# Designing a nanobody against a Veillonella YqgF/RNase H-like protein

The target is a YqgF/RNase H-like domain-containing protein from Veillonella.

Target sequence: MVLEPYVLAVDPGRDKTGVAILTKTAQLVMMDIVSTASVQKELETLLAMYPTITYMVCGNGTNHKVVGSIVKTLAISQERAFAFMNEKYTTEEARRRYFEVHPPTGWKKLVPKGMLYPPVPVDDITAWIIGERWLLVNEE

Starting nanobody, numbered sequentially along its chain: QVQLQESGGGLVQAGGSLRLSCAASGSISSGNQVTWYRQAPGKQREWVATMISDDDINYASSVEGRFTLSRDNAKNTVYLQMNSLKPEDTAVYYCNLIKKLREYWGQGTQVTVSS

In silico complex, binder last:
Amino acid sequence: MVLEPYVLAVDPGRDKTGVAILTKTAQLVMMDIVSTASVQKELETLLAMYPTITYMVCGNGTNHKVVGSIVKTLAISQERAFAFMNEKYTTEEARRRYFEVHPPTGWKKLVPKGMLYPPVPVDDITAWIIGERWLLVNEE
Amino acid sequence: QVQLQESGGGLVQAGGSLRLSCAASGSISSGNQVTWYRQAPGKQREWVATMISDDDINYASSVEGRFTLSRDNAKNTVYLQMNSLKPEDTAVYYCNLIKKLREYWGQGTQVTVSS
Repeated sequence: MVLEPYVLAVDPGRDKTGVAILTKTAQLVMMDIVSTASVQKELETLLAMYPTITYMVCGNGTNHKVVGSIVKTLAISQERAFAFMNEKYTTEEARRRYFEVHPPTGWKKLVPKGMLYPPVPVDDITAWIIGERWLLVNEE
Repeated sequence: QVQLQESGGGLVQAGGSLRLSCAASGSISSGNQVTWYRQAPGKQREWVATMISDDDINYASSVEGRFTLSRDNAKNTVYLQMNSLKPEDTAVYYCNLIKKLREYWGQGTQVTVSS
């Protein structure tokens, strides 16, 4: 039996780091926000839980050097592929996607969508978008 | 199936320059990610640089400002220009390509930087 490869996407941040796991056809398996201080342990747990993760993709935005170093080191030591992905405009897209997943209710339905802000961080959705973009580039 | 061939390694004195080439048997489009790694004897393999696209290139801090990635689309070849070489740059350099969710490796080229 051939297990489907997964992609682990990481949205690095100074205090919070987004993670998302996708199938090769861009279906979301999980997403989460973890503390950057514990990101190595969190990534090790995900790699153990999802052994078919074949690609570890890290955004190349601000502060990616610390988290990116951890991702690269884990990819090398656990024999997985490492990739970077451009994070341009991912925050704006993540904000919009938050409201697709969590539609506004009550009085917020009356607010133009461009004026709504998520009540929580969207680092997990950003990681999801990074994974989708990486898969799209590699579809060819 | 893509095959990668590194070339351009050799012996050079500290402060010198070398240009490594990674030639692919198939096309390398601007969307295909090319990475250089290196491995010194007795050490873990080290990430050196990744070209995500022609205008999105990332370097390890140990080589930033000294190494430059570029590509020649007509030759399906990626180059790593290595300037201001130091003895600690001594390693076997490996080219890595990710294309259509497959990972390809070259066999490596030796770079030796003498004092």

Every structure and binding effect here is computed, and none has been measured.

## Around the target's Phe84 strand

Is binding preserved when the binder carries Gln33Arg, Asn58His and Ile98Phe? Prediction: no, it is reduced, and the starting design remains the current lead.

Gln33, in the binder's CDR1, hydrogen-bonds to the backbone of the target's Phe82 and Phe84 and rests on Ala83. The binder's Asn58 (CDR2) touches the target's Phe84, and its Ile98 (CDR3) meets the target's Tyr55 and Trp134. The variant cannot be placed reliably, so its contacts are unknown. Any of the three larger side chains might crowd this surface.

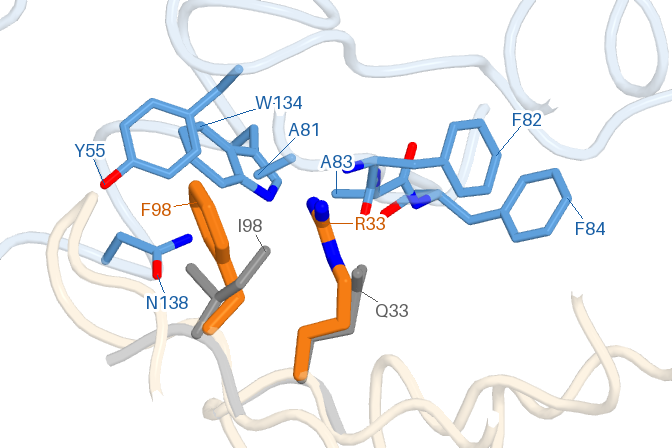
Gln33Arg and Ile98Phe, overlaid on the earlier pose near the target's Tyr55, Phe82, Phe84 and Trp134, with old side chains gray, new ones orange and target residues blue. In every panel, a dashed line is a polar contact in that particular model; only those that persist from model to model count as bonds in the text.

Say we put Thr50Val alone into CDR2: gain, loss or no real change? Prediction: a loss.

The binder's Thr50 lies against the target's Phe84. Valine has nearly the same shape, with a methyl replacing the hydroxyl, yet no dependable pose emerges. The hydroxyl may matter, though the contacts do not show why.

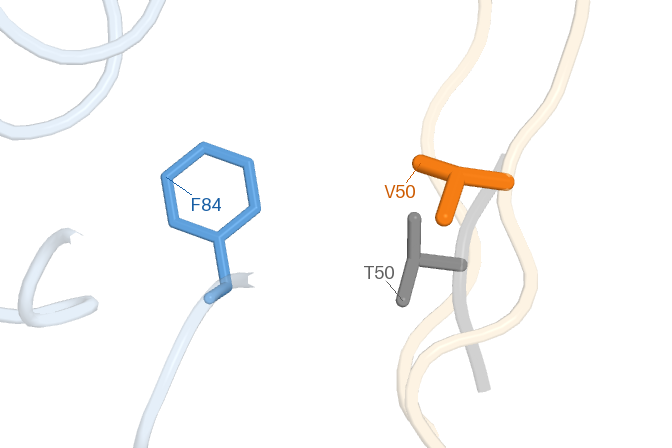
Thr50Val beside the target's Phe84.

With Gly31Tyr and Asn58Phe, does the binder hold on any differently? Prediction: yes, it holds less well.

Gly31, in the binder's CDR1, only grazes the target's Val137, while Asn58 sits against the target's Phe84. The new binding arrangement is uncertain. Two losing designs now have a ring at binder position 58, which may fit poorly, though neither isolates it.

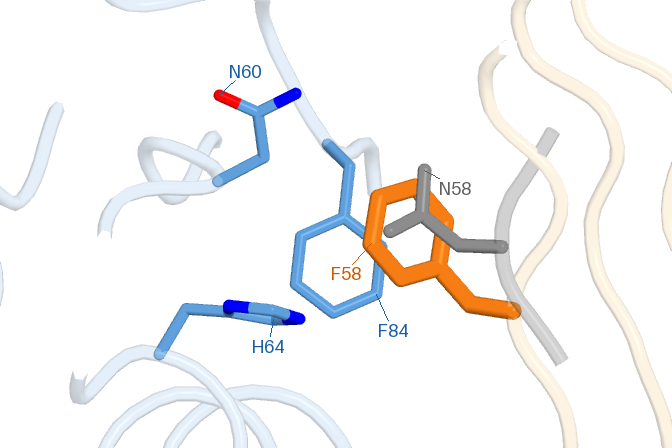
Asn58Phe near the target's Asn60, His64 and Phe84.

Does binding survive Gln33Glu together with Lys100Arg? Prediction: it is weakened.

In CDR3, the binder's Lys100 lies along the target's Glu140 and hydrogen-bonds to its backbone. Arginine keeps the positive charge, but glutamate at binder position 33 cannot donate hydrogen bonds as glutamine does. That could cost a link to the target's strand, but no trustworthy pose is available to check.

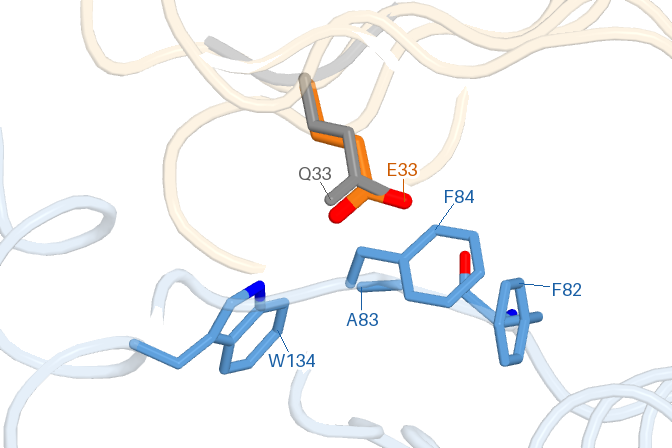
Gln33Glu, superimposed on the earlier pose by the target's Phe82, Ala83 and Phe84.

Suppose we make only Ile52Pro, in CDR2: gain or loss? Prediction: a gain, and this design becomes the current lead.

Proline rests on the target's Phe84, as isoleucine did. Elsewhere, the binder's Asp56 loses its hydrogen bond to the target's Asn60, and its Ile98 no longer sits snugly on the target's Tyr55 and Trp134. The contacts therefore do not explain the gain. Proline restricts the backbone, so it may steady the loop in a useful shape.

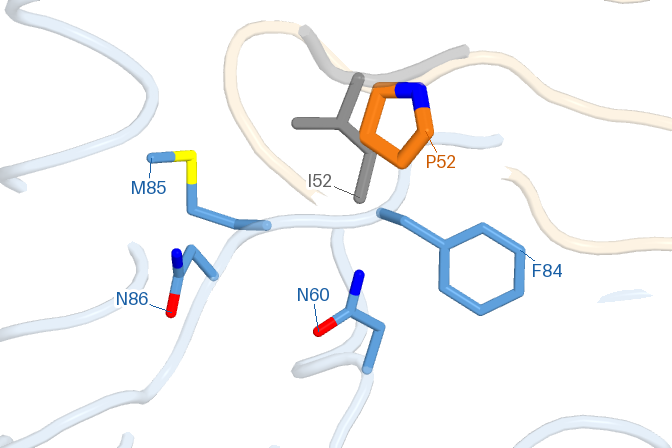
Ile52Pro near the target's Phe84, Met85 and Asn86.

If we add Ser53Ala and Asn58Glu, both in CDR2, does the grip change? Prediction: yes, it tightens, and both are carried forward.

Binder position 53 just brushes the target's Val137, before and after. Glu58 keeps asparagine's contact with the target's Phe84 and also reaches the target's His64, leaning on it and forming a hydrogen bond. The binder's Lys100 gains a backbone hydrogen bond to the target's Asn138. Glutamate's extra reach is a plausible cause, although the substitutions are not tested apart.

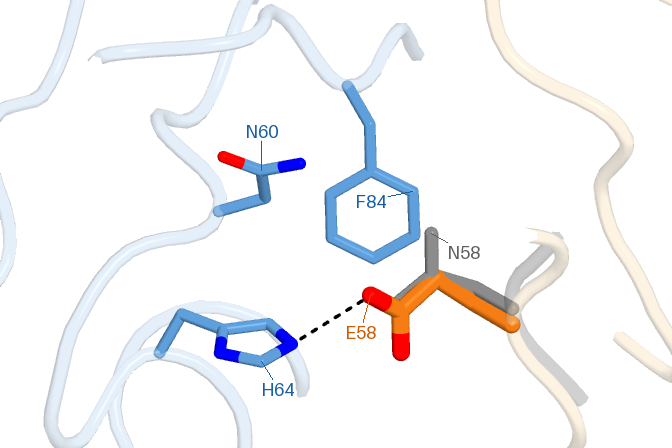
Asn58Glu with the target's Asn60, His64 and Phe84.

## CDR3 and the target's C-terminal end

Is binding maintained with Ile98Gly and Lys100Ser? Prediction: no, it is greatly reduced.

In the current lead, Ile98 lightly touches the target's Ala81, Phe82, Ala83, Trp134 and Asn138, and Lys100 meets the target's Asn138 and Glu140. The variant finds no convincing placement. Glycine may leave a gap and loosen the loop, while serine gives up lysine's length and charge.

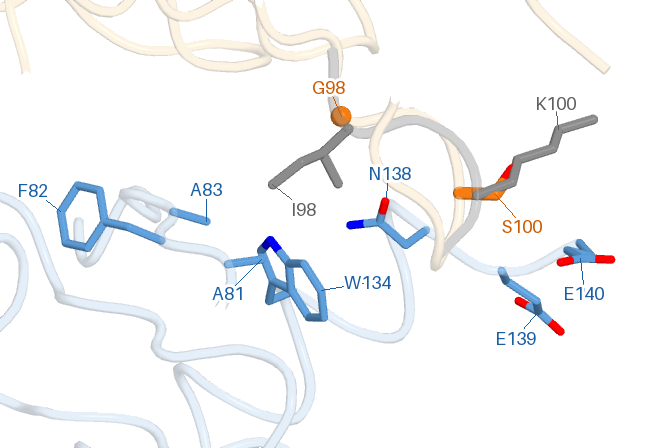
Ile98Gly and Lys100Ser, laid over the earlier pose near the target's Trp134, Asn138 and Glu140.

Say we introduce Ala53Glu, Lys99Pro and Leu101Tyr: which way does binding move? Prediction: a large loss.

The binder's Ala53 and Lys99 hardly touch the target. Its Leu101 nestles against the target's Trp134, Leu135 and Asn138, with a backbone hydrogen bond to Tyr55. The variant's pose is unresolved. Tyrosine could be too bulky here, or proline could distort CDR3.

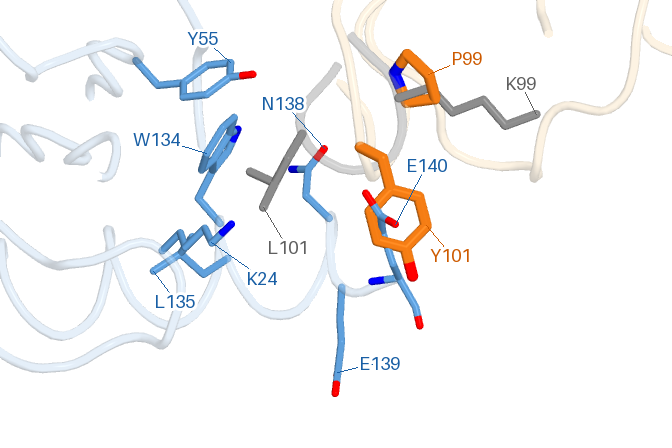
Leu101Tyr and Lys99Pro, overlaid on the earlier pose by the target's Tyr55, Trp134, Leu135 and Asn138.

Does the binder hold differently with Gly31Ser and Leu101Ile? Prediction: yes, it loses much of its hold.

Serine adds a small polar group near the target's Val137. Isoleucine is as hydrophobic as leucine but branches nearer the backbone, which might spoil the fit against the target's Trp134 and Leu135. Without a credible pose, that remains an inference.

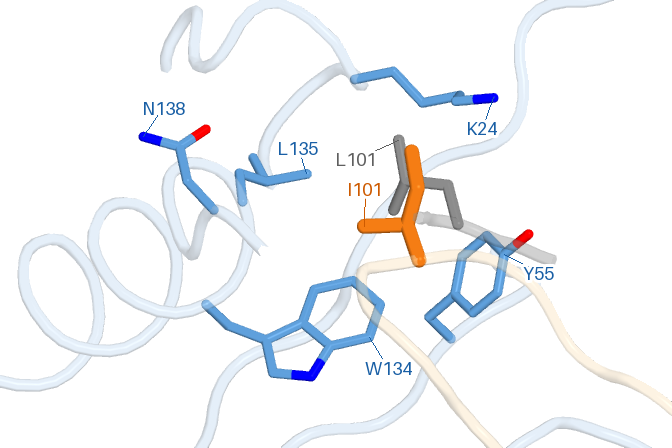
Leu101Ile among the target's Tyr55, Trp134, Leu135 and Asn138.

Is binding retained with Gly31Asp, Arg102Leu and Glu103Asp? Prediction: no, it falls sharply.

The binder's Gly31 and Arg102 make only glancing contact, with the target's Val137 and Tyr55 respectively, while its Glu103 rests on the target's Ala81. The new complex is poorly defined. Aspartate may be too short at binder position 103, and the three substitutions also make the binder more negative.

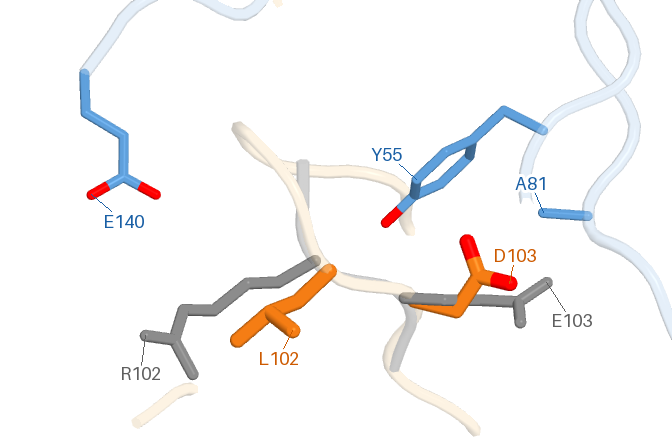
Glu103Asp and Arg102Leu, superimposed on the earlier pose near the target's Tyr55, Ala81 and Glu140.

## The loops around the target's Asn86, Val137 and Glu140

Suppose we combine Gly31Glu with Glu58Gln: gain, loss or neither? Prediction: a gain, making this the current lead.

The binder's Glu31 is long enough to settle against the target's Val137. Its Gln58 keeps the hydrogen bond to the target's His64 and the contact with Phe84, though it no longer leans on the histidine. CDR2's polar contacts also shift: Asp54 now touches and hydrogen-bonds to the target's Asn86, and Asp56 replaces Asp55 as the partner of the target's Asn60. Either substitution could be responsible.

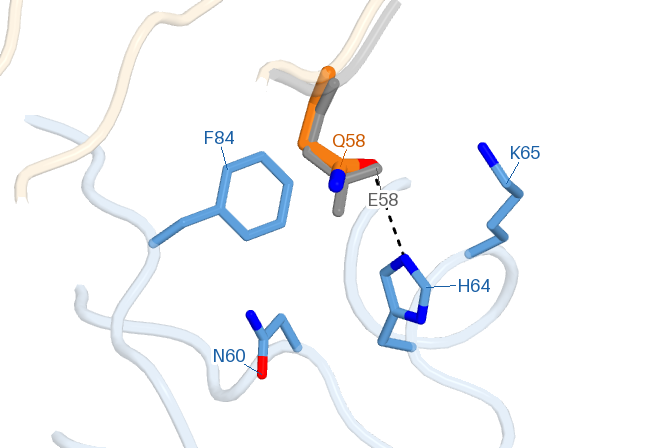
Glu58Gln near the target's Asn60, His64, Lys65 and Phe84.

If we swap in Lys100His and Glu103Phe, does the hold change? Prediction: yes, it is much weaker.

Two flexible, charged CDR3 side chains become rings, and the binder can no longer be positioned with confidence. Mostly neutral histidine may be a poor partner for the target's Glu140, and phenylalanine may sit awkwardly over the target's Ala81.

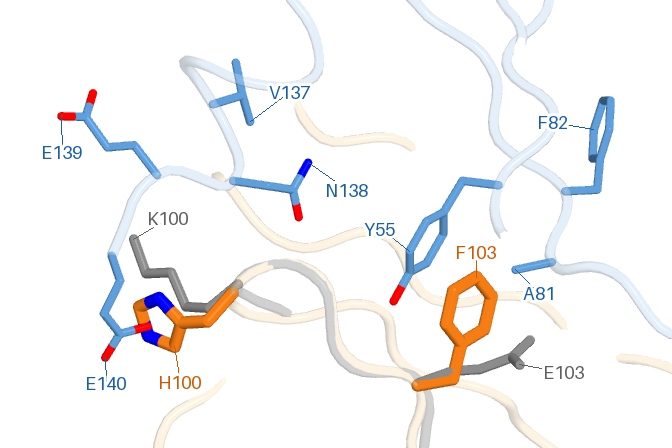
Glu103Phe and Lys100His, laid over the earlier pose near the target's Ala81, Asn138 and Glu140.

Does binding withstand Thr50Ile, Lys100His and Leu101Asn? Prediction: no, it drops steeply.

In the current lead, Leu101 contacts the target's Lys24, Tyr55, Trp134, Leu135 and Asn138, and polar asparagine seems ill suited to that largely hydrophobic patch. But Thr50Ile again removes the hydroxyl near the target's Phe84, and Lys100His has already appeared in a losing design. No reliable pose helps separate them.

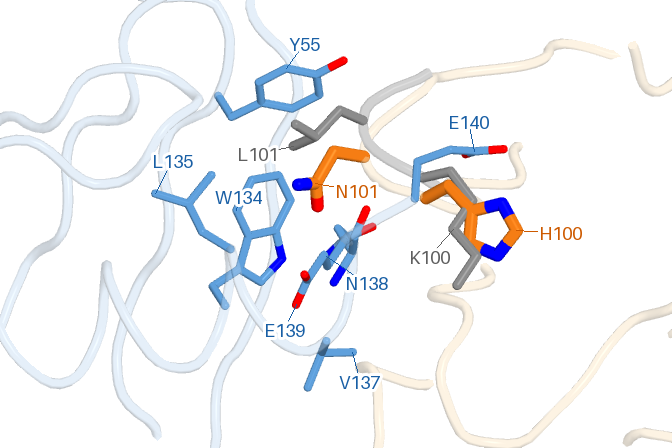
Leu101Asn and Lys100His, overlaid on the earlier pose by the target's Tyr55, Trp134, Leu135 and Glu140.

Say we make Glu31Lys, Asp56Thr and Leu101Met: better, worse or the same? Prediction: better, and all three pass into the current lead.

The binder's Met101 keeps the backbone hydrogen bond to the target's Tyr55 and fits against Tyr55, Trp134, Leu135 and Asn138, though no longer Lys24. A flexible, unbranched hydrophobic chain may adapt well here. The binder's Lys31 only skims the target's Val137, and its Thr56 has no lasting contact. Its Asp55 now hydrogen-bonds to the target's Asn60 and Asn86, taking over from Asp56 and Asp54. No single substitution can claim the gain.

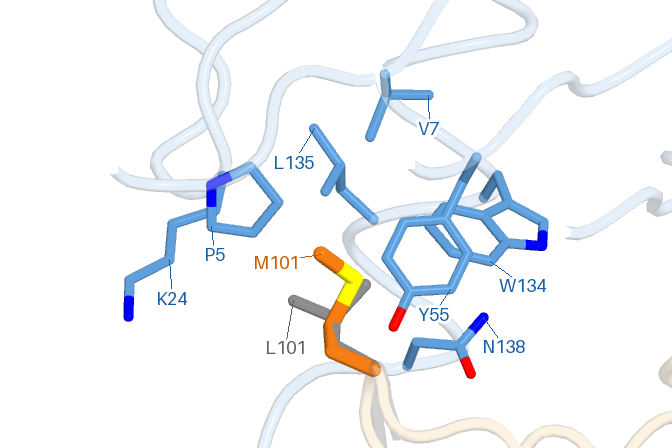
Leu101Met with the target's Lys24, Tyr55, Trp134, Leu135 and Asn138.

With Gln33Glu, Asp54Ser and Lys100Val, does the binder grip any differently? Prediction: yes, far more weakly.

The binder's Asp54 has no persistent contact by now, so suspicion falls more on the other two. Glutamate again removes a hydrogen-bond donor facing the target's strand, and valine is short and uncharged beside the target's Glu140. The variant's placement is too uncertain to confirm either idea.

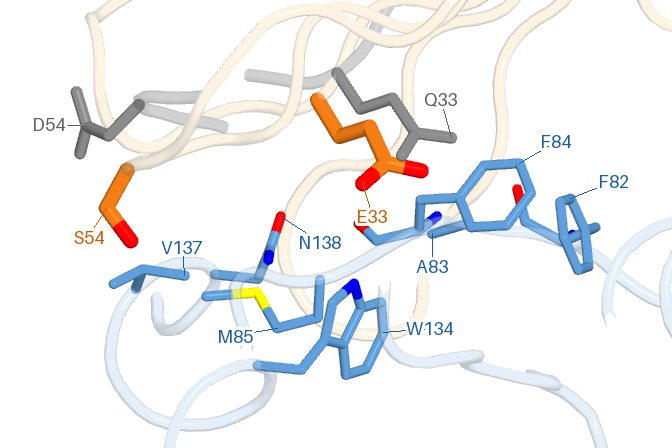
Gln33Glu and Asp54Ser in the region of the target's Phe82, Phe84, Met85 and Val137.

Is binding preserved with Lys100Asn and Glu103Pro? Prediction: no, much of it is lost.

The original side chains rest on the target's Glu140 and Ala81 respectively, and the variant has no well-defined pose. Asparagine lacks lysine's reach and charge, while proline removes a backbone NH and could bend CDR3 out of position.

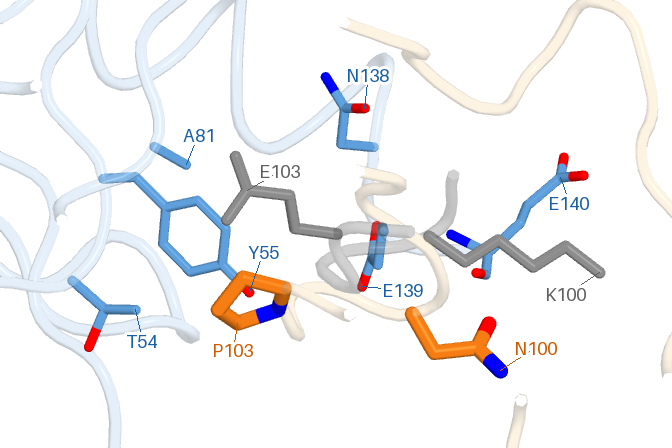
Lys100Asn and Glu103Pro, superimposed on the earlier pose near the target's Tyr55, Ala81 and Glu140.

Suppose we try Lys31Val and Asp54Tyr: gain or loss? Prediction: a large loss.

The binder's Lys31 scarcely reaches the target's Val137, and its Asp54 makes no consistent contact, yet replacing them leaves the pose in doubt. The contacts do not explain this. Loop shape may be involved, or tyrosine may need more room than it has.

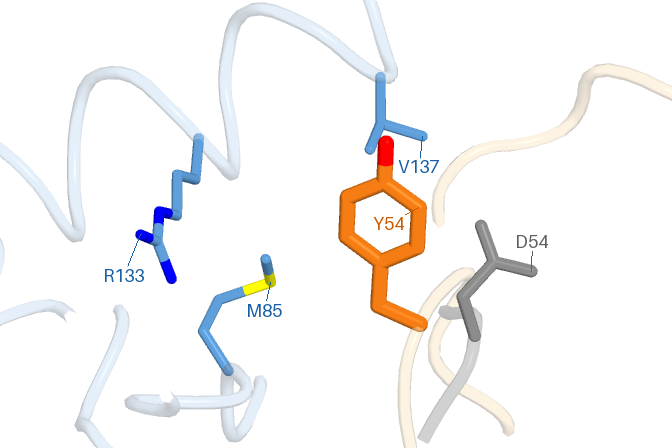
Asp54Tyr near the target's Met85, Arg133 and Val137.

## The whole complex

The best design carries Gly31Lys, Ile52Pro, Ser53Ala, Asp56Thr, Asn58Gln and Leu101Met relative to the start. It is predicted to bind far better, and its interface is modelled with confidence.

Final sequence: QVQLQESGGGLVQAGGSLRLSCAASGSISSKNQVTWYRQAPGKQREWVATMPADDTIQYASSVEGRFTLSRDNAKNTVYLQMNSLKPEDTAVYYCNLIKKMREYWGQGTQVTVSS

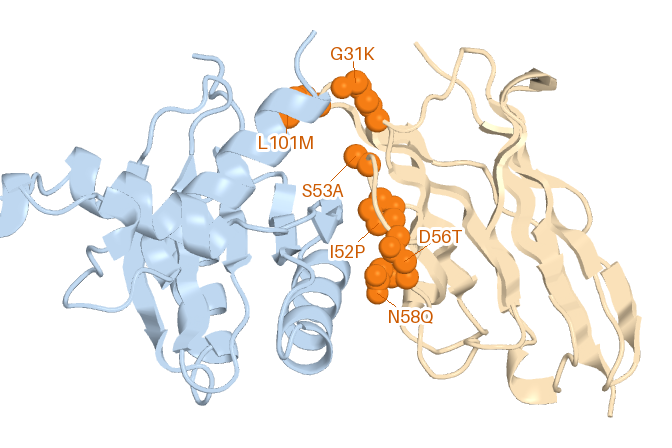
The final complex, with the target pale blue, the binder pale orange and side chains that differ from the start as orange spheres.

## What this target wants from a binder

The predictions favor surrounding the target's Phe84 with the binder's Trp47, Thr50, Pro52 and Gln58, while a neutral amide at binder position 33 hydrogen-bonds to that strand's backbone. Only two substitutions are tested alone, and they support proline at 52 and threonine over valine at 50. At 58, glutamate and glutamine appear in improved designs, whereas rings do not.

They also favor an aspartate in CDR2, finally Asp55, to hydrogen-bond to the target's Asn60 and Asn86. The framework's Tyr37 and Trp47 rest on the target's Ile76 and Lys72, though neither is varied.

In CDR3, the favored side chain at 101 is methionine or leucine, set against the target's Tyr55, Trp134 and Leu135, with a backbone hydrogen bond to Tyr55. Lys100 is best kept beside the target's Glu140, and Glu103 over the target's Ala81.

The predictions disfavor designs that replace the binder's Gln33, Thr50, Ile98, Lys100 or Glu103, or that put tyrosine, isoleucine or asparagine at 101. Most of these warnings come from combined substitutions, so they mark risks rather than isolated causes.